Side-chain replacements in a minibinder against a DUF2283 protein

The target was a DUF2283 domain-containing protein from Methanobacteriaceae. Its site was a set of strands and adjoining loops, where hydrophobic side chains lay among charged ones, most of them acidic.

Target sequence: MVQLIKRYEDDIDLLYLKVDKDYQIVRTIDAGDVILDFDKDNKLVAVELLQASKILNISSDILKEDFDVKVKVRSERSDVIADASFSFIIDGKDVARHVHAKTTVPDISISNQNLKLIEKT

Starting binder, 69 residues: DREFLEELLNRAERLMNEAKNASLDSMYRALSIAKTYQKYLKKRNKELGRILKEAIEEFEAFVKEAENQ

Backbone model:
Amino acid sequence: MVQLIKRYEDDIDLLYLKVDKDYQIVRTIDAGDVILDFDKDNKLVAVELLQASKILNISSDILKEDFDVKVKVRSERSDVIADASFSFIIDGKDVARHVHAKTTVPDISISNQNLKLIEKT
Amino acid sequence: DREFLEELLNRAERLMNEAKNASLDSMYRALSIAKTYQKYLKKRNKELGRILKEAIEEFEAFVKEAENQ
Repeated sequence: MVQLIKRYEDDIDLLYLKVDKDYQIVRTIDAGDVILDFDKDNKLVAVELLQASKILNISSDILKEDFDVKVKVRSERSDVIADASFSFIIDGKDVARHVHAKTTVPDISISNQNLKLIEKT
Repeated sequence: DREFLEELLNRAERLMNEAKNASLDSMYRALSIAKTYQKYLKKRNKELGRILKEAIEEFEAFVKEAENQ
């Protein structure tokens, strides 16, 4: 399972998740609620949520704290499909959010990929 | 930090370039994203902010031409 690291820029409400290794982005796909960055081997290396607090219906204060994410990406025919599952702790309670995104991209083949951000202990 | 800022700049440029071959809706969305990044970059690195501002202006001209077709 590929490890992610997080950067949240609250003044523009940008949640940026990237792999914890060196990479070179060669393709960026706008799938709506998420923006996906791939390397030359079609490996997902970064995911961005613009307006992350609005997309997730979670305050920006919570996004500045620790949370977990599991990201899955694949292709089916000409569709790129991304699923991101978020786990937050709010007032001592587990709160889950899910983002599903799909977009048509001709001539792309993405094997099933699973990435995770683990910050909760 | 500069590596992150350069990634934002490059991503904005990739999105704008890809949108040229797609739809007006894609162009408007790429423009919105690029302007958000430019506002952020301008505050952190004037050179990168200026580079992206110029790229946005060129893309805006392209979008205006596309709207008239």

The binder laid two helices across this site. Each mutant was made from the best design so far, the incumbent, and compared with it. All structures and changes in binding were predicted by computation, not measured.

The first mutant, R44Q in helix 2, left predicted binding about the same. Arginine had formed a salt bridge with the target's loop residue D11, which glutamine only grazed. The bridge appeared dispensable, but the starting design remained the incumbent.

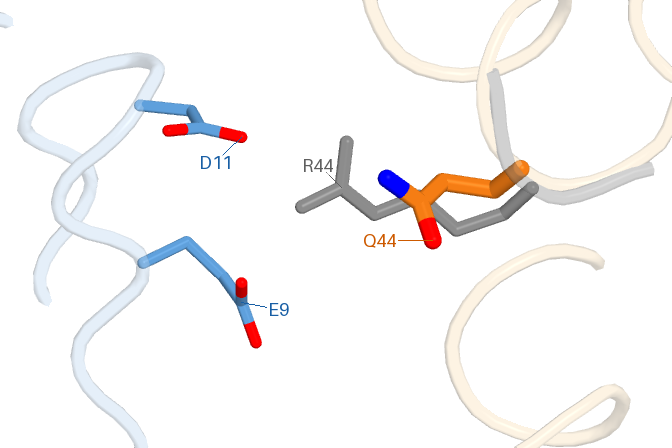
R44Q beside target E9 and D11, with the old side chain gray, the new one orange and target residues blue. Dashes in these pictures mark polar contacts in a single prediction; the discussion ignores those that don't recur across predictions.

Combining D1E at the N-terminus with F4I and E7R in helix 1 was predicted to weaken binding greatly. Binder D1 had paired with target R7, F4 had rested on target R7, E9 and Y16, and E7 had hydrogen-bonded to target Y16 and Y23. The mutant could not be placed reliably on the target, and no single replacement could be blamed.

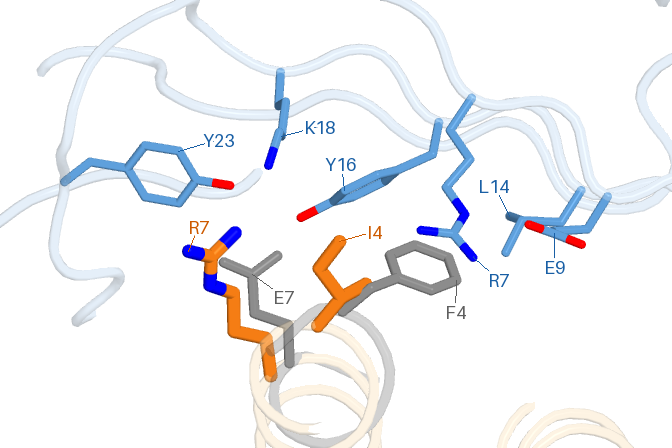
E7R and F4I, laid onto the earlier pose, near target R7, E9, Y16 and Y23.

A large predicted weakening followed Y40R in helix 2. Tyrosine had hydrogen-bonded to target E9 and lain against E9, D11 and I12. Arginine instead bonded to the target backbone at I12 and L50, while binder E7 lost hold of target Y23. Nearby acids were evidently not enough to make a positive charge suitable here.

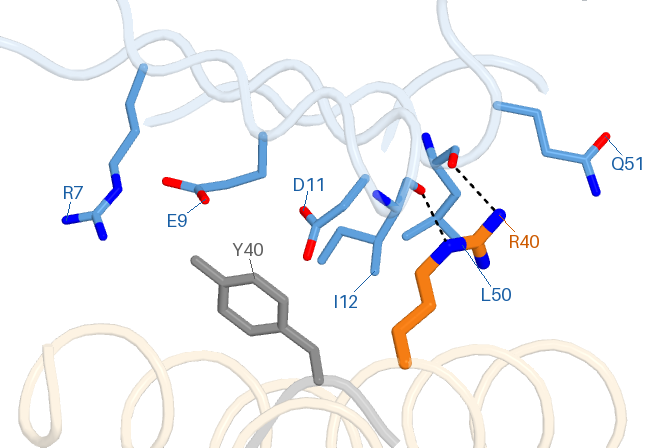
Y40R with target E9, D11, I12 and L50.

R29N, also in helix 2, was predicted to weaken binding. Arginine had covered target D30 and G32, forming a salt bridge to the former and a hydrogen bond to the latter's backbone. Asparagine, probably too short to do the same, scarcely reached D30.

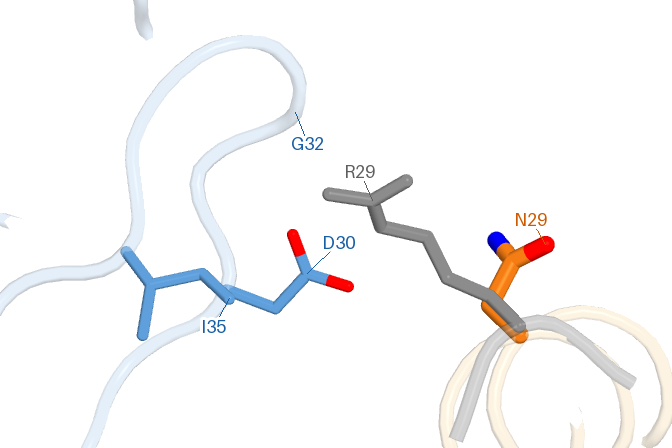
R29N with target D30, G32 and I35.

R11K in helix 1 was predicted to strengthen binding, and this mutant became the incumbent. Lysine kept the salt bridges to target D37 and E48 and the hydrogen bond to Y16, but did not lie against Y16 as arginine had. Among other shifts, binder L8 now met that ring, suggesting that the bulky guanidinium group had hindered neighboring contacts.

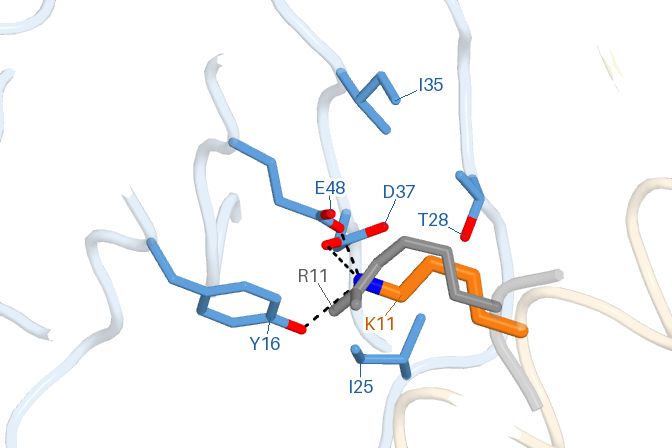
R11K among target Y16, T28, D37 and E48.

Adding D1I, E7M and Y40W weakened predicted binding. Isoleucine gave up the salt bridge to target R7, methionine the hydrogen bonds to target Y16 and Y23, and tryptophan those to target R7 and E9. Greater hydrophobicity apparently did not repay the lost polar bonds, though the individual costs were not separated.

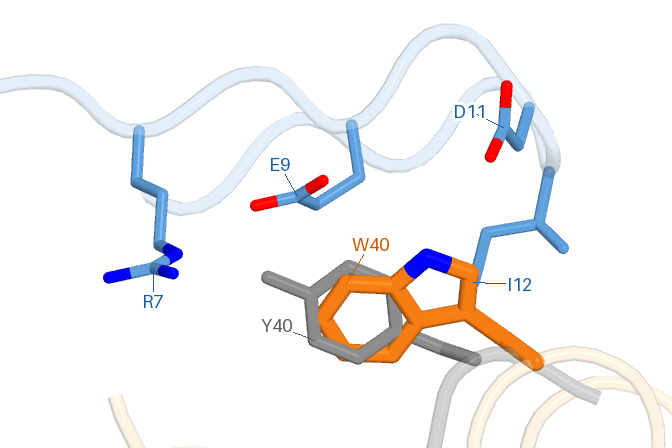
Y40W with target R7, E9, D11 and I12.

With F4Y alone, binding was predicted to weaken. The ring stayed on target R7 and Y16 and the new hydroxyl bonded to E9, but hydrogen bonds from binder Y37 to target E48 and binder Y40 to target R7 disappeared. Accommodating the hydroxyl may have disturbed the other helix.

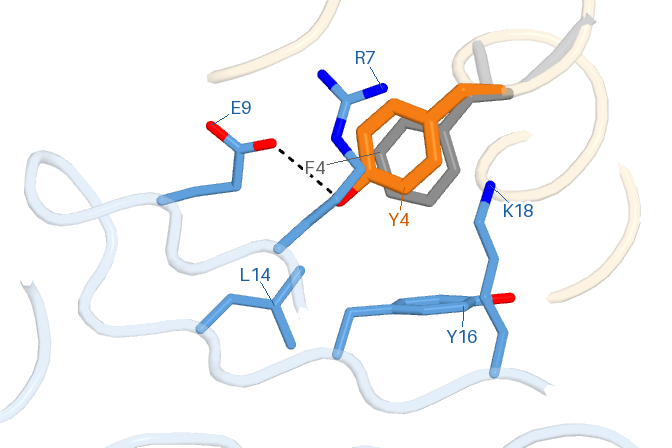
F4Y with target R7, E9 and Y16.

The mutant carrying K11R and N21S in helix 1 and D25E in helix 2 had weaker predicted binding. Binder positions 21 and 25 made no lasting target contact before or after. Arginine returned to target Y16 and binder L8 left it, making the reversal at position 11 the likeliest cause.

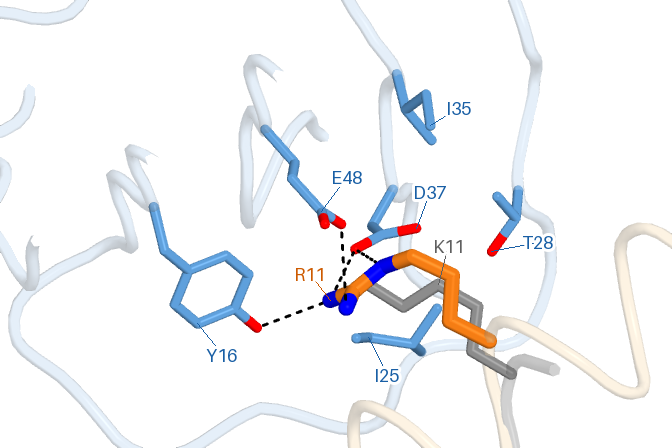
K11R among target Y16, T28, D37 and E48.

Together, E7V, R14D and Y40R were predicted to weaken binding severely. They removed side chains that had hydrogen-bonded to target Y16, Y23, T28, R7 and E9, and no dependable model of the complex emerged. Y40R had already been costly alone, but its share here was unknown.

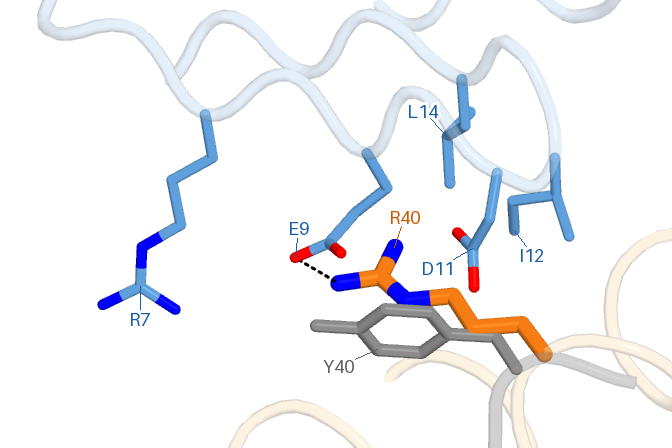
Y40R near target R7, E9, D11 and I12.

L5M and K11A in helix 1, with K39T in helix 2, were predicted to strengthen binding, and all three passed into the new incumbent. Binder position 5 had no persistent target contact, and threonine dropped K39's contact with target I12. Alanine surrendered the salt bridges to target D37 and E48, yet binder L8 gained target L14, F4 regained target E9 and R14 regained target I25. A small residue may have let helix 1 settle better while avoiding the cost of stripping water from charged groups, although K11A was not tested alone.

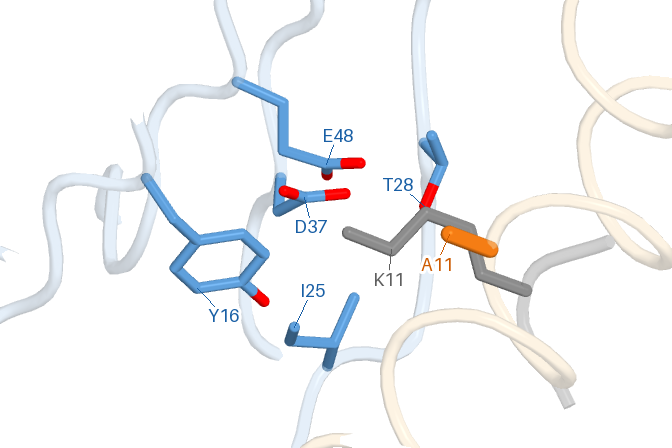
K11A among target Y16, I25, T28, D37 and E48.

Predicted binding weakened with E6R, A11R and D25E. Binder positions 6 and 25 stayed clear of the target. Arginine at 11 restored the bridges to target D37 and E48, but binder L8 lost both L14 and Y16 on the target. Again, the leucine's fit seemed worth more than the ion pairs.

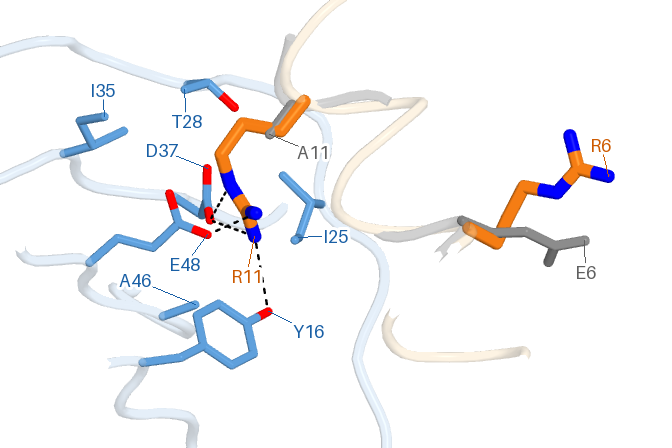
A11R and E6R, shown with target Y16, T28, D37 and E48.

E18A in helix 1, S23D in the connecting loop and S26T in helix 2 made no appreciable difference to predicted binding and were not retained. Binder E18 had merely brushed target R27 and T28, and none of the new residues engaged the target steadily.

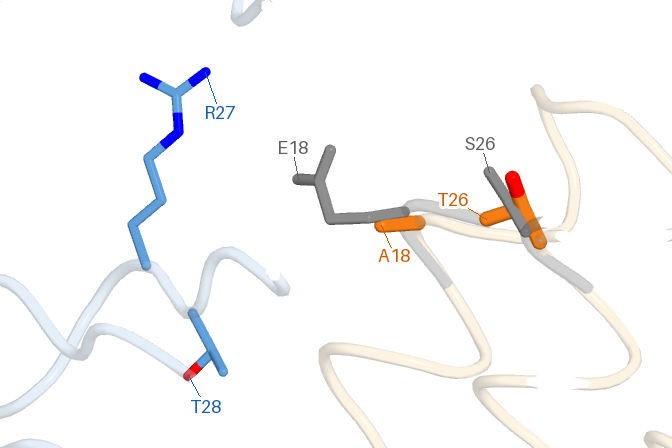
E18A and S26T, shown with target R27 and T28.

After Y40L, predicted binding was essentially unchanged, so the incumbent kept its tyrosine. Leucine lost the hydrogen bond to target E9 but still nestled against E9 and I12. Set beside the arginine result, this suggested that nonpolar contact mattered more here than the hydroxyl.

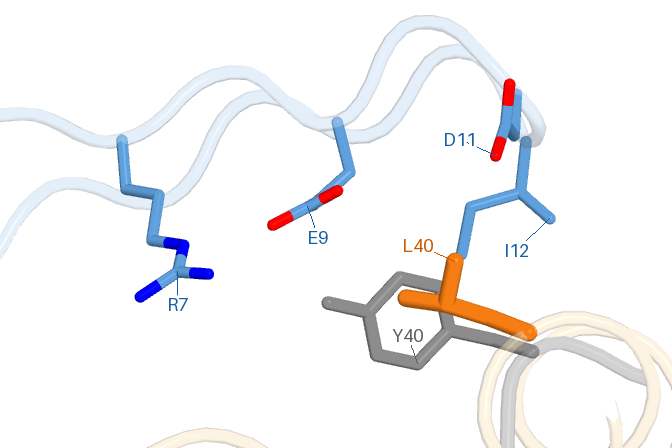
Y40L with target R7, E9, D11 and I12.

The replacement R29Q was predicted to weaken binding sharply. Glutamine only skimmed target D30 and G32, losing the salt bridge and the backbone hydrogen bond. Like asparagine, this neutral amide seemed unable to hold that patch.

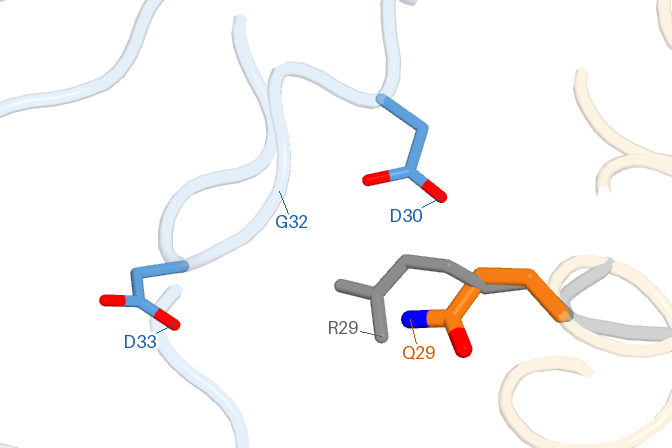
R29Q with target D30, G32 and D33.

E18A, R29H and K35Y together left predicted binding about level, and the incumbent stood. Neither binder A18 nor Y35 made steady target contact. Histidine lacked the salt bridge but lay against target D30 and G32 and hydrogen-bonded to D30, implying that close contact with a polar bond could stand in for the ion pair.

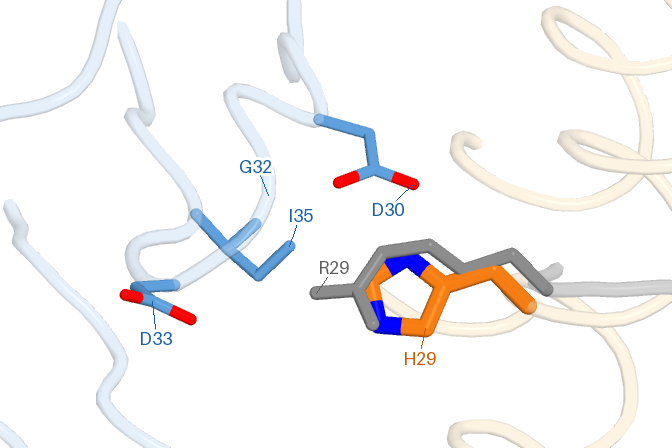
R29H with target D30, G32, D33 and I35.

For D1E, F4V and Y37A, the prediction was much weaker binding. Valine removed the ring that had covered target R7, E9 and Y16, and alanine removed the helix 2 tyrosine that had met target L14 and L50 and bonded to E48. No reliable binding arrangement was found, plausibly because both helices lost an aromatic support at once.

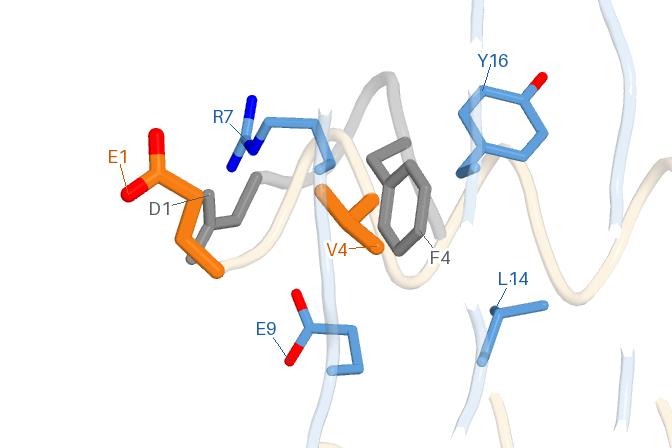
F4V and D1E near target R7, E9, L14 and Y16.

Joining D1E to R14Y and L15T in helix 1 was predicted to weaken binding. Glutamate preserved the bridge to target R7. Tyrosine spread along target I25 through T28 but lacked arginine's hydrogen bond to T28, while threonine largely lost leucine's contacts with target T28, D30 and I35. Either loss could have contributed.

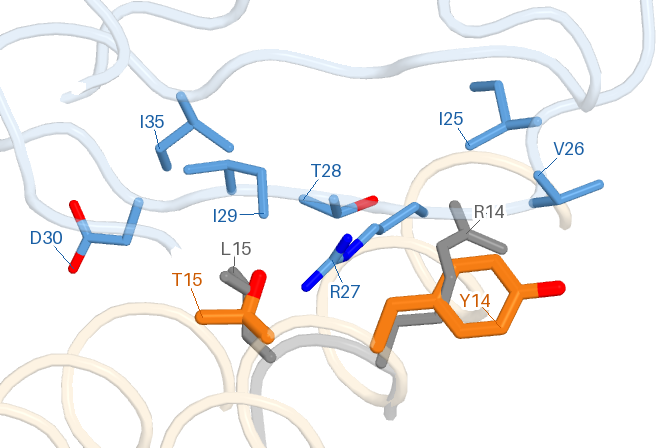
R14Y and L15T along target I25 through D30, with I35.

The combination of F4W, R29N and R44N weakened predicted binding. Tryptophan added contact with target L14 and a hydrogen bond to E9. However, binder N29 held only a hydrogen bond to target D30, and N44 lost the bridge to target D11. The earlier single replacements pointed to position 29 as a likely cause, leaving tryptophan's own effect unresolved.

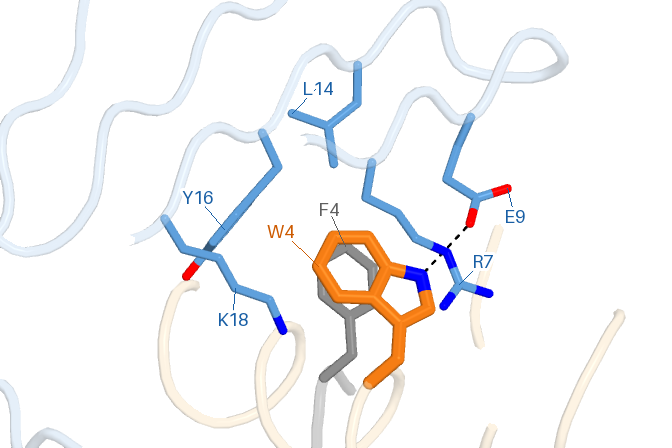
F4W with target R7, E9, L14 and Y16.

The best design overall differed from the start by L5M, R11A and K39T. It was predicted to bind far more strongly, and its interface was modelled with confidence.

Final sequence: DREFMEELLNAAERLMNEAKNASLDSMYRALSIAKTYQTYLKKRNKELGRILKEAIEEFEAFVKEAENQ

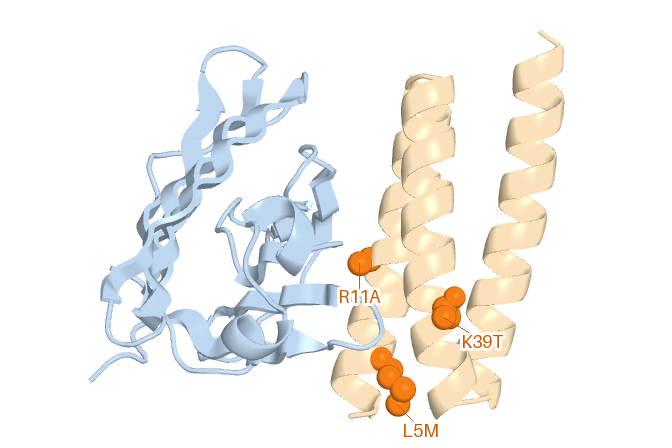
The final complex, with the target pale blue, the binder pale orange and side chains that differ from the start as orange spheres.

The predictions favored a binder that fitted closely against the target's strands. On helix 1, that meant phenylalanine at 4 over target R7, E9 and Y16, leucine at 8 on target L14 and Y16, and, by inference, a small residue at 11. Binder D1, E7 and R14 supplied polar bonds and L15 covered target T28, D30 and I35, though these four were changed only in combinations.

On helix 2, the predictions favored arginine, or perhaps histidine, at 29 against target D30 and G32, and tyrosine or leucine at 40 against target E9 and I12. Binder I33, T36 and Y37 gathered around target L50, with Y37 also bonding to target E48. The choices to avoid were arginine at 11 or 40, an amide at 29, tyrosine at 4, and removing several aromatic or hydrogen-bonding contacts together. Although the site was acidic, extra salt bridges were no guarantee of stronger predicted binding.